Biochemist: The target is the LWR-salt protein from Halobacteriales, possibly a single domain of it.

Target sequence: MGGRYVFAVRFRLEPARDVTVEPNEFETRLSREAEEPGEEGWRFFRDNLWRGELADGAHFRDLTEDALDVTVLSVEYRAFEMDEAYRETFREAIAADLDAFRADTVDEVVNKYLGSSLEVESE

Starting minibinder, 83 residues: NRVEKLRLEINMAFTLYDKKTGKKIKVKAEIEIEIEIEIDDDDVKVKIKVKIKLEVEAENEDDAKLVIKFLRDFLRRLLLKFQ

Computed backbone of the complex, before any changes:
């Protein structure tokens, strides 16, 4: 319900010297709930994404590694998932302020930041 | 007022090798962490919900305790970042 940004985080387990683990590298799903359009922080996509990728992937890897206290190999943006109601409000909010996105159409804004990563759930 | 919600879904399957005994222990772990941070004026409230499902193929209680200690230490480091 609503919207969320989905990331794949790859990390490595580094056990104490008396133990080993195999395999020791894993991928996990990290999701961030999207603010309702118009609320503080709703422009996360504009500030952090470009053409469906993290604009500064290395920075996000560093932040994630600091937060999780494990070796993080990569953080990759996967999708912006939303339901139909959120999609309608999201597009309306973009249309109401196109100048803030320096674009002529809503589709231009979506393509510029999200590329093809926008996914609408029928659930 | 600002609310941030994060969800981390970790699914791991691995073999833990105890160098002292030479034993191998198979582990499957499903860990779900939900973090909600609410910032209201000067107040910060953090809610954390952790759900863990473990399946351990161990020959005895001591082997199972080794796995639990390993995962506890992993989770302790992760949760300390939010104190």

What is the site like?

Structural biologist: It combines exposed strand backbone at target residues Thr20 to Glu22 and Thr28 to Glu33 with a hydrophobic surface that includes Phe11, Leu13, Val19, Val21, Phe26 and Leu30. The binder's first strand pairs along that backbone, while its helix reaches toward target Asp66 and Asp69. All structures and binding outcomes here are computed, not measured. Each candidate is compared with the template, the best design so far.

Biochemist: What does R7K+Y17Q do?

Structural biologist: It gives a better predicted binder, which becomes the template. Both strand positions keep their backbone hydrogen bonds, to target Ser31 and Thr20 respectively. The tyrosine's packing against Thr20 disappears, and binder Lys19 settles against target Val19 and Thr20. Either mutation could be responsible.

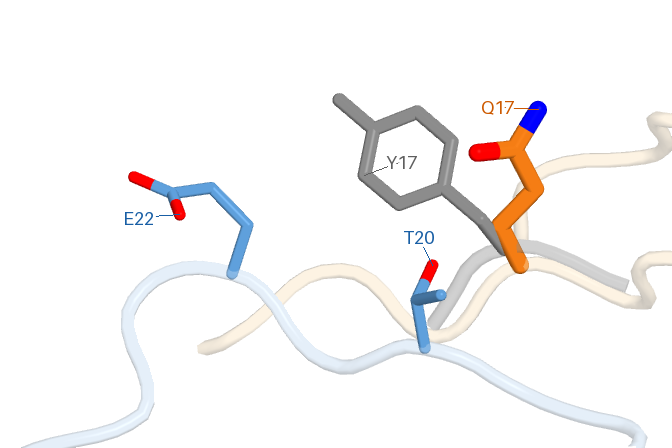
Y17Q beside target Thr20 and Glu22, with the old side chain gray, the new one orange and target residues blue. In every panel, a dashed line is a polar contact in that particular model; some don't hold up in repeat predictions, and the text doesn't count them.

Biochemist: And L6F+Q17Y?

Structural biologist: Predicted binding is about the same, so the template stays. Binder Phe6 adds target Leu30 to leucine's contact with Arg32, and position 17 keeps its backbone bond.

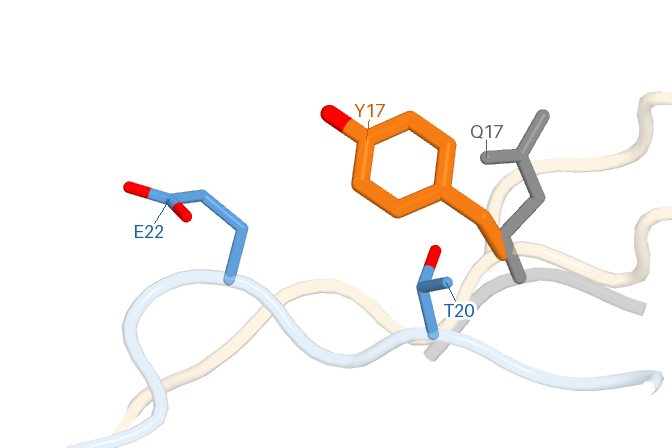
Q17Y beside target Thr20 and Glu22.

Biochemist: How about E9D+A13I+R77K?

Structural biologist: This is a comparable predicted binder. The shorter binder Asp9 preserves the salt bridge to target Arg29, and position 13 stays peripheral. In the binder's helix, Lys77 touches target Asp69 but lacks arginine's salt bridge and hydrogen bond.

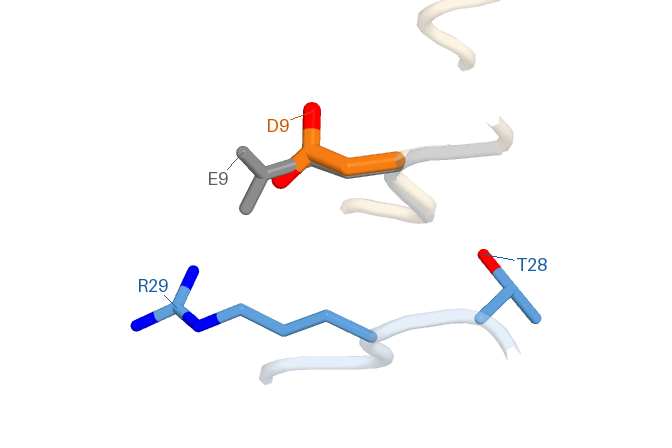
E9D beside target Thr28 and Arg29.

Biochemist: What about E9D+R77K+K81R?

Structural biologist: The prediction hardly moves. Binder Asp9 keeps its bridge, Lys77 only grazes target Asp69, and binder Arg81 reproduces lysine's contacts with target Asp66 and Ala67.

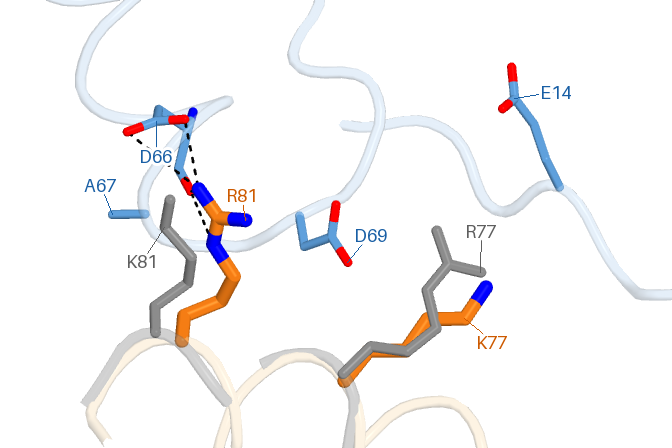
K81R and R77K with target Glu14, Asp66, Ala67 and Asp69.

Biochemist: And E9D+Q17Y?

Structural biologist: Predicted binding holds level. Both positions retain their backbone bonds. Binder Met12 gains contact with target Leu13, while binder Lys19 loses its packing against target Val19 and Thr20.

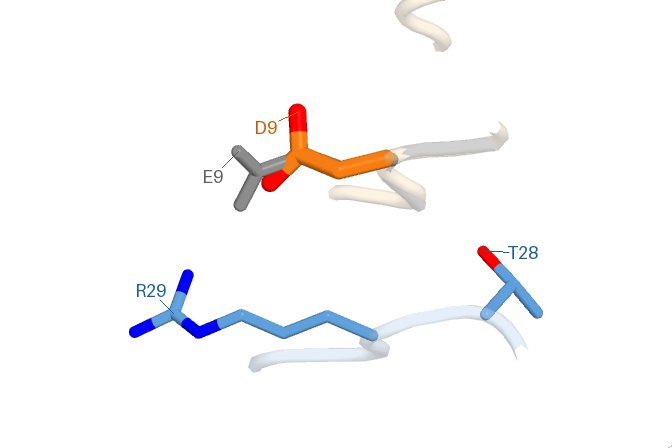
E9D with target Thr28 and Arg29.

Biochemist: What happens with Q17Y+V44G+R76K?

Structural biologist: It is neither a better nor a poorer predicted binder. Binder positions 44 and 76 make no lasting target contact, and 17 stays paired. Binder Lys20 gains a salt bridge to target Asp18, while binder Met12 and Lys19 shed some packing.

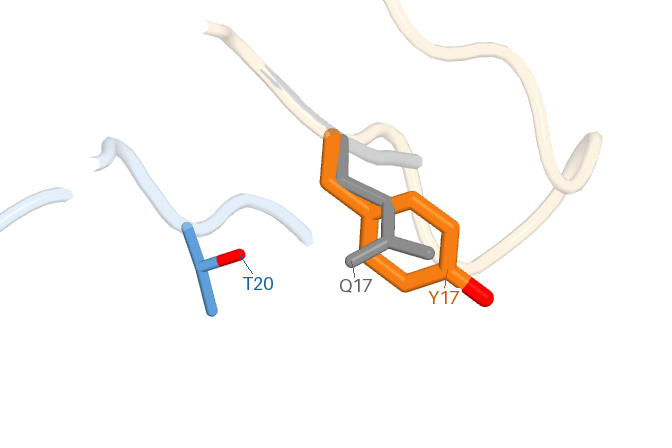
Q17Y beside target Thr20.

Biochemist: How does L16Q+F70M fare?

Structural biologist: Predicted binding is essentially unchanged. Binder Met70 gives up phenylalanine's contacts with target Leu13, Pro15 and Val21. However, binder Gln16 reaches Val21 as well as target Val19, and binder Phe14 picks up Leu13, which may compensate.

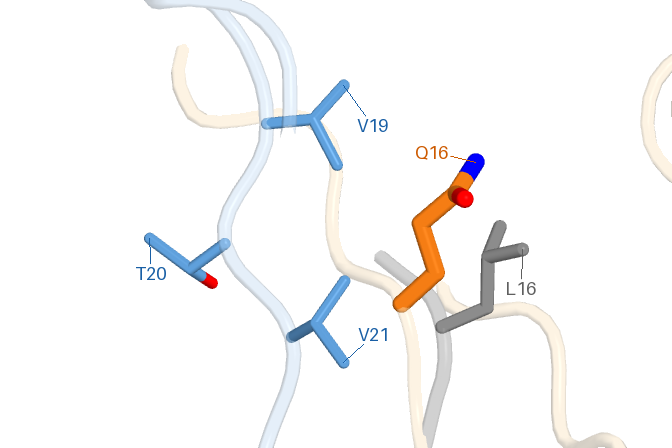
L16Q with target Val19, Thr20 and Val21.

Biochemist: And E4D+A13M+L78I?

Structural biologist: This candidate is a similar predicted binder. Binder Asp4 sits near the like-charged target Glu35, binder Met13 remains marginal, and position 78 loosens against target Leu68. These apparent drawbacks don't show in the outcome.

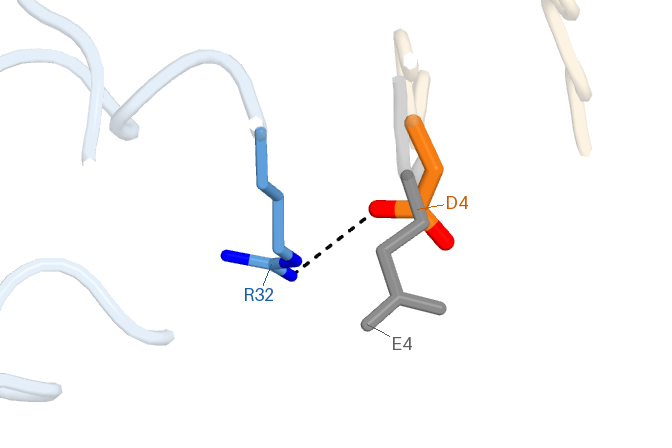
E4D beside target Arg32.

Biochemist: What about L6K+E9M+K81L?

Structural biologist: Together they are predicted to diminish binding. Binder position 6 stops packing against target Arg32, position 9 loses its salt bridge to target Arg29, and position 81 loses its hydrogen bond to target Asp66. Binder Arg77's bridge goes too. Losing these polar links plausibly hurts, though no mutation is isolated.

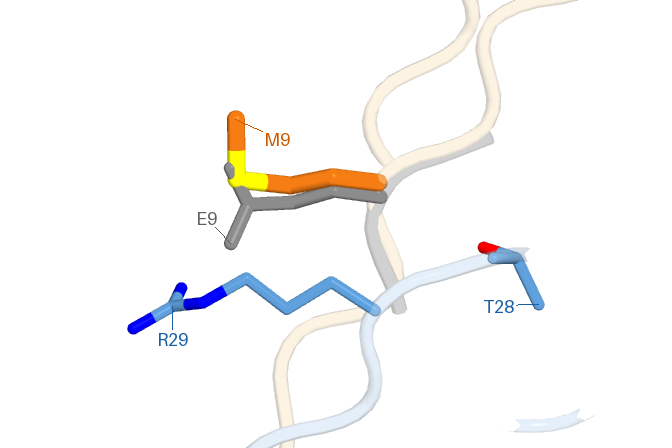
E9M with target Thr28 and Arg29.

Biochemist: And Q17Y+L78A?

Structural biologist: There is little predicted change. Binder Tyr17 keeps the backbone bond, while the small Ala78 only brushes target Leu68, suggesting that leucine's packing there is dispensable in this template.

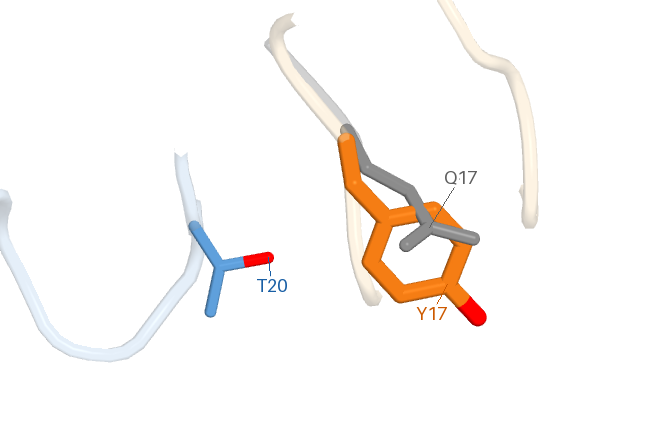
Q17Y next to target Thr20.

Biochemist: What does F14W+R77K give?

Structural biologist: A far poorer predicted binder. Binder Trp14 still lies against target Val21 and Phe26, and binder Lys77 loses the bonds to target Asp69. Since R77K appears in candidates with unchanged predictions, I suspect the bulkier tryptophan fits badly, although its contacts don't show how.

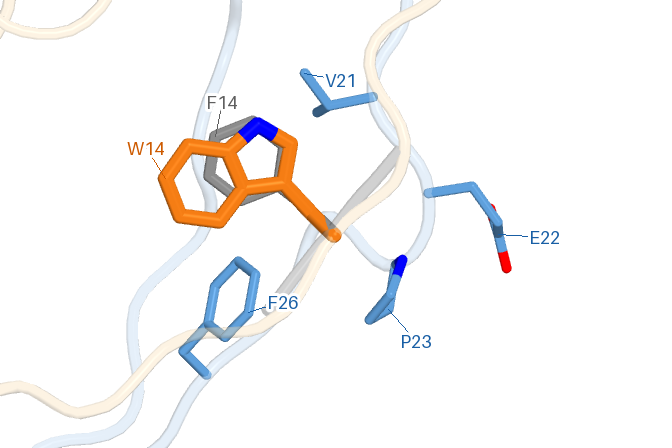
F14W with target Val21, Glu22, Pro23 and Phe26.

Biochemist: How about L6F+E9D+L80K?

Structural biologist: This is predicted to boost binding greatly, and it becomes the template. Binder Phe6 spans target Leu30 and Arg32, binder Asp9 keeps the bridge to target Arg29, and position 80 now just reaches target Asp69. Nearby packing shifts, with binder Met12, Phe70 and Leu78 gaining target Leu13, Val19 and Val70 respectively. L6F and E9D bring no gain in their other combinations, so L80K or the three together may be responsible.

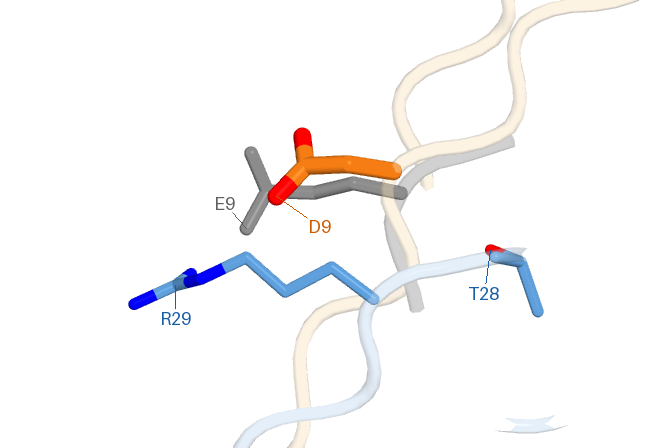
E9D next to target Thr28 and Arg29.

Biochemist: On that template, what does L8Y+F14I do?

Structural biologist: It is predicted to diminish binding sharply. Binder Ile14 keeps target Val21 and Phe26 but loses Leu13, and binder Phe70 and Phe74 also lose hydrophobic contacts. Binder Tyr8 reaches target Leu68 besides Leu30, bringing a hydroxyl among nonpolar groups. Either mutation could disturb the shared core.

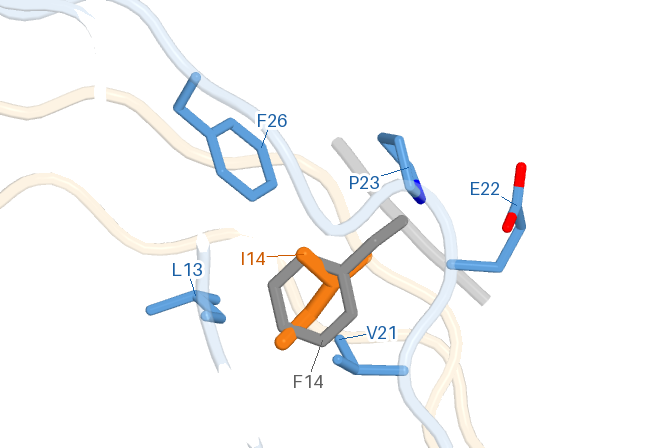
F14I with target Leu13, Val21, Glu22, Pro23 and Phe26.

Biochemist: And F6Y+F70I?

Structural biologist: That makes a poorer predicted binder. Binder Tyr6 keeps phenylalanine's partners, whereas Ile70 trades target Leu13 and Val21 for Pro15. The branched side chain may cover this patch less well, but a cost from tyrosine's hydroxyl remains possible.

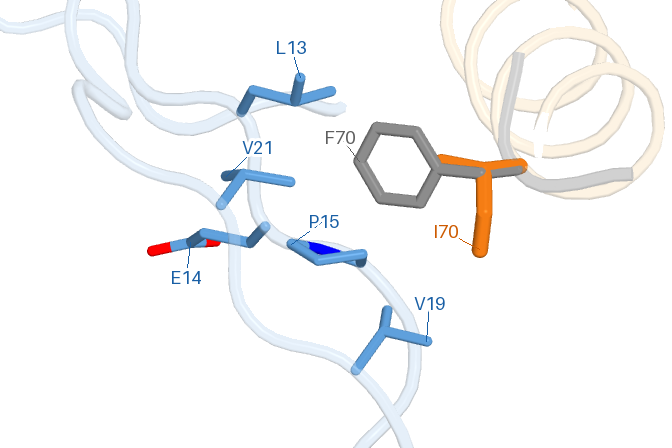
F70I with target Leu13, Glu14, Pro15, Val19 and Val21.

Biochemist: What about K7R+R77K?

Structural biologist: Predicted binding stays much the same. Binder position 7 bonds to target Ser31 through its backbone either way. Position 77 loses its bridge to target Asp69, but binder Lys80 forms one, perhaps standing in.

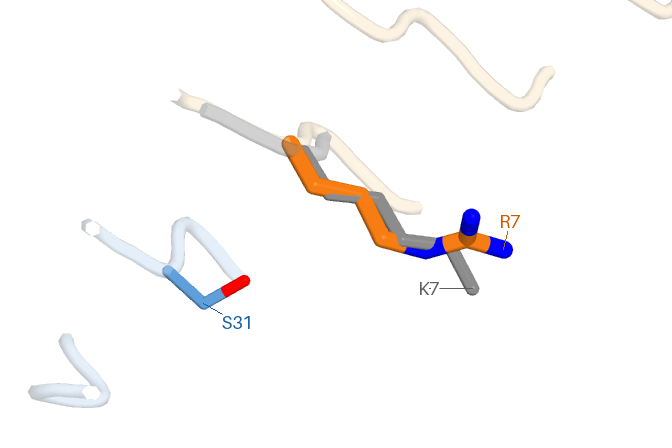
K7R beside target Ser31.

Biochemist: How does T15N+L16E fare?

Structural biologist: It is a much poorer predicted binder, with no reliable placement on the target from which to read contacts. In the template, binder Thr15 pairs with the backbone of target Glu22, and binder Leu16 rests on target Val19. Losing a strand-favoring threonine while putting a charge beside a hydrophobic patch could undo that pairing.

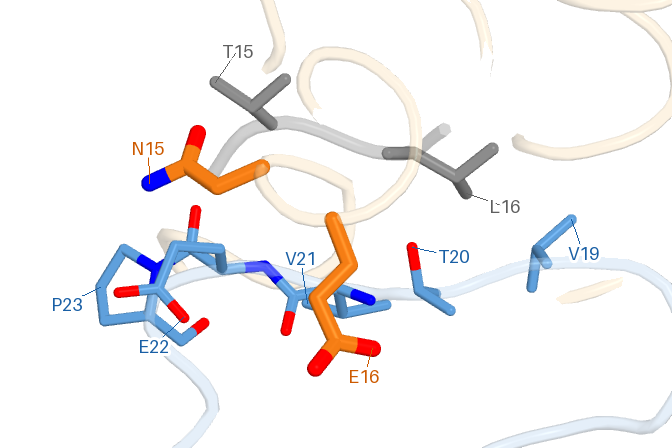
T15N+L16E laid onto the template's pose, with target Val19, Thr20, Val21, Glu22 and Pro23.

Biochemist: And K7E+L8V?

Structural biologist: The pair is predicted to diminish binding. The backbone bond to target Ser31 and the packing against target Leu30 both persist, so the contacts don't explain it. Valine may fill less space, or the added negative charge may suit this acidic target poorly.

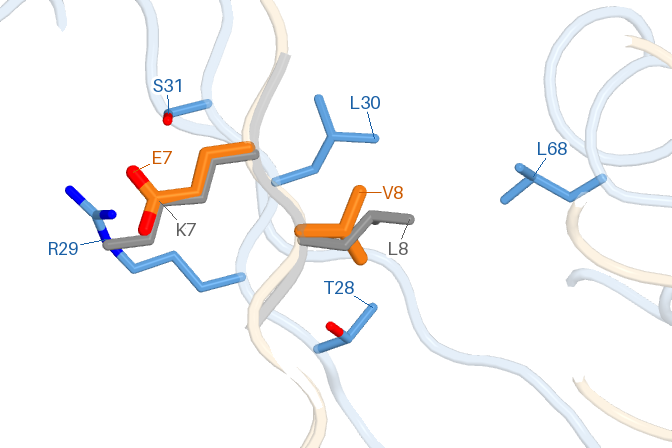
L8V and K7E with target Thr28, Arg29, Leu30, Ser31 and Leu68.

Biochemist: What comes of D9K+K19P?

Structural biologist: A poorer predicted binder results. Binder Lys9 replaces the salt bridge to target Arg29 with a like charge. In the binder's loop, Pro19, which has no hydrogen bond donor, loses lysine's bonds to the backbone of target Arg17 and Asp18. Both could contribute.

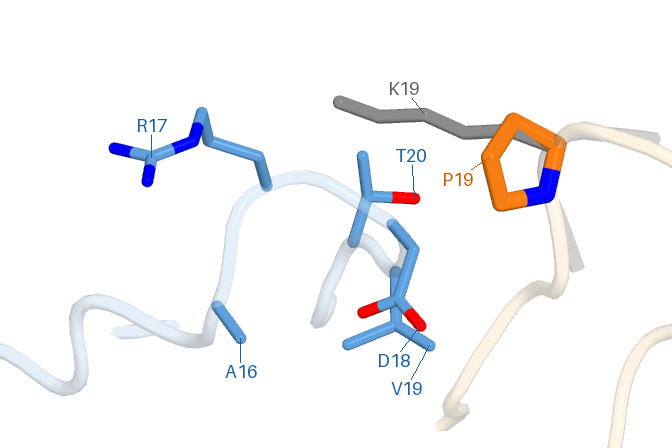
K19P with target Ala16, Arg17, Asp18, Val19 and Thr20.

Biochemist: And L16R+F70L?

Structural biologist: These mutations are predicted to diminish binding. Binder Arg16 still touches target Val19 but brings a charge there. Binder Leu70 keeps target Leu13 while losing Val19 and Val21, and binder Met12 and Leu66 lose contacts too. Unlike with L16Q+F70M, no neighbor appears to fill the gap.

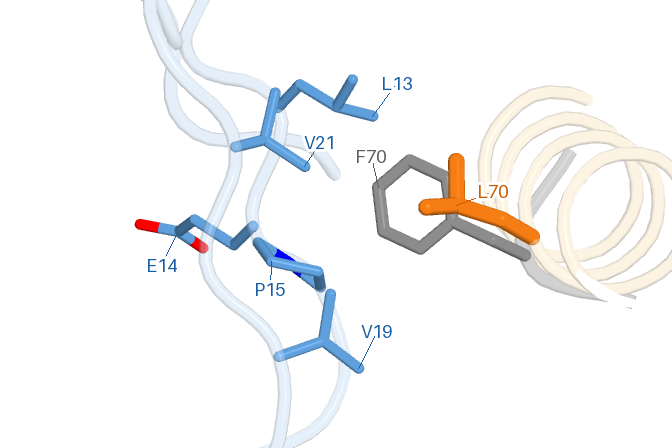
F70L with target Leu13, Glu14, Pro15, Val19 and Val21.

Biochemist: Which design comes out best overall?

Structural biologist: The one carrying L6F+R7K+E9D+Y17Q+L80K. It is a far better predicted binder than the start, with a confidently modelled interface.

Its sequence: NRVEKFKLDINMAFTLQDKKTGKKIKVKAEIEIEIEIEIDDDDVKVKIKVKIKLEVEAENEDDAKLVIKFLRDFLRRLLKKFQ

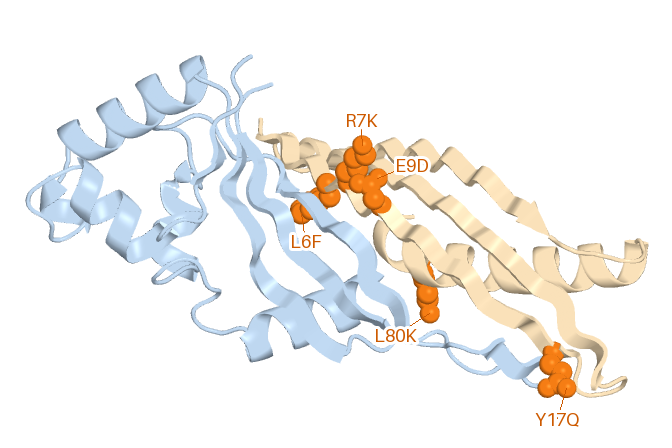
The final complex, with the target pale blue, the binder pale orange and side chains that differ from the start as orange spheres.

Biochemist: So what does this target want from a binder?

Structural biologist: The predictions favor a strand that pairs through its backbone at binder positions 5, 7, 9, 15 and 17, continued by Lys19 in the loop. Position 7 accepts lysine or arginine, and 17 glutamine or tyrosine. The binder's Phe6, Leu8, Ile10, Met12, Phe14 and Leu16, with Phe70 and Phe74 from the helix, cover the hydrophobic surface.

Around that core, they favor complementary charges: an acid at binder position 9 for target Arg29, lysine at 5 for target Glu33, and basic side chains at 77, 80 and 81 near target Asp66 and Asp69.

Because the mutations come in groups, the cautions are inferences. The predictions argue against resizing binder Phe14 or Leu8, putting a charge at 16, removing the acid at 9, placing proline at 19, or replacing Phe70 with leucine or isoleucine.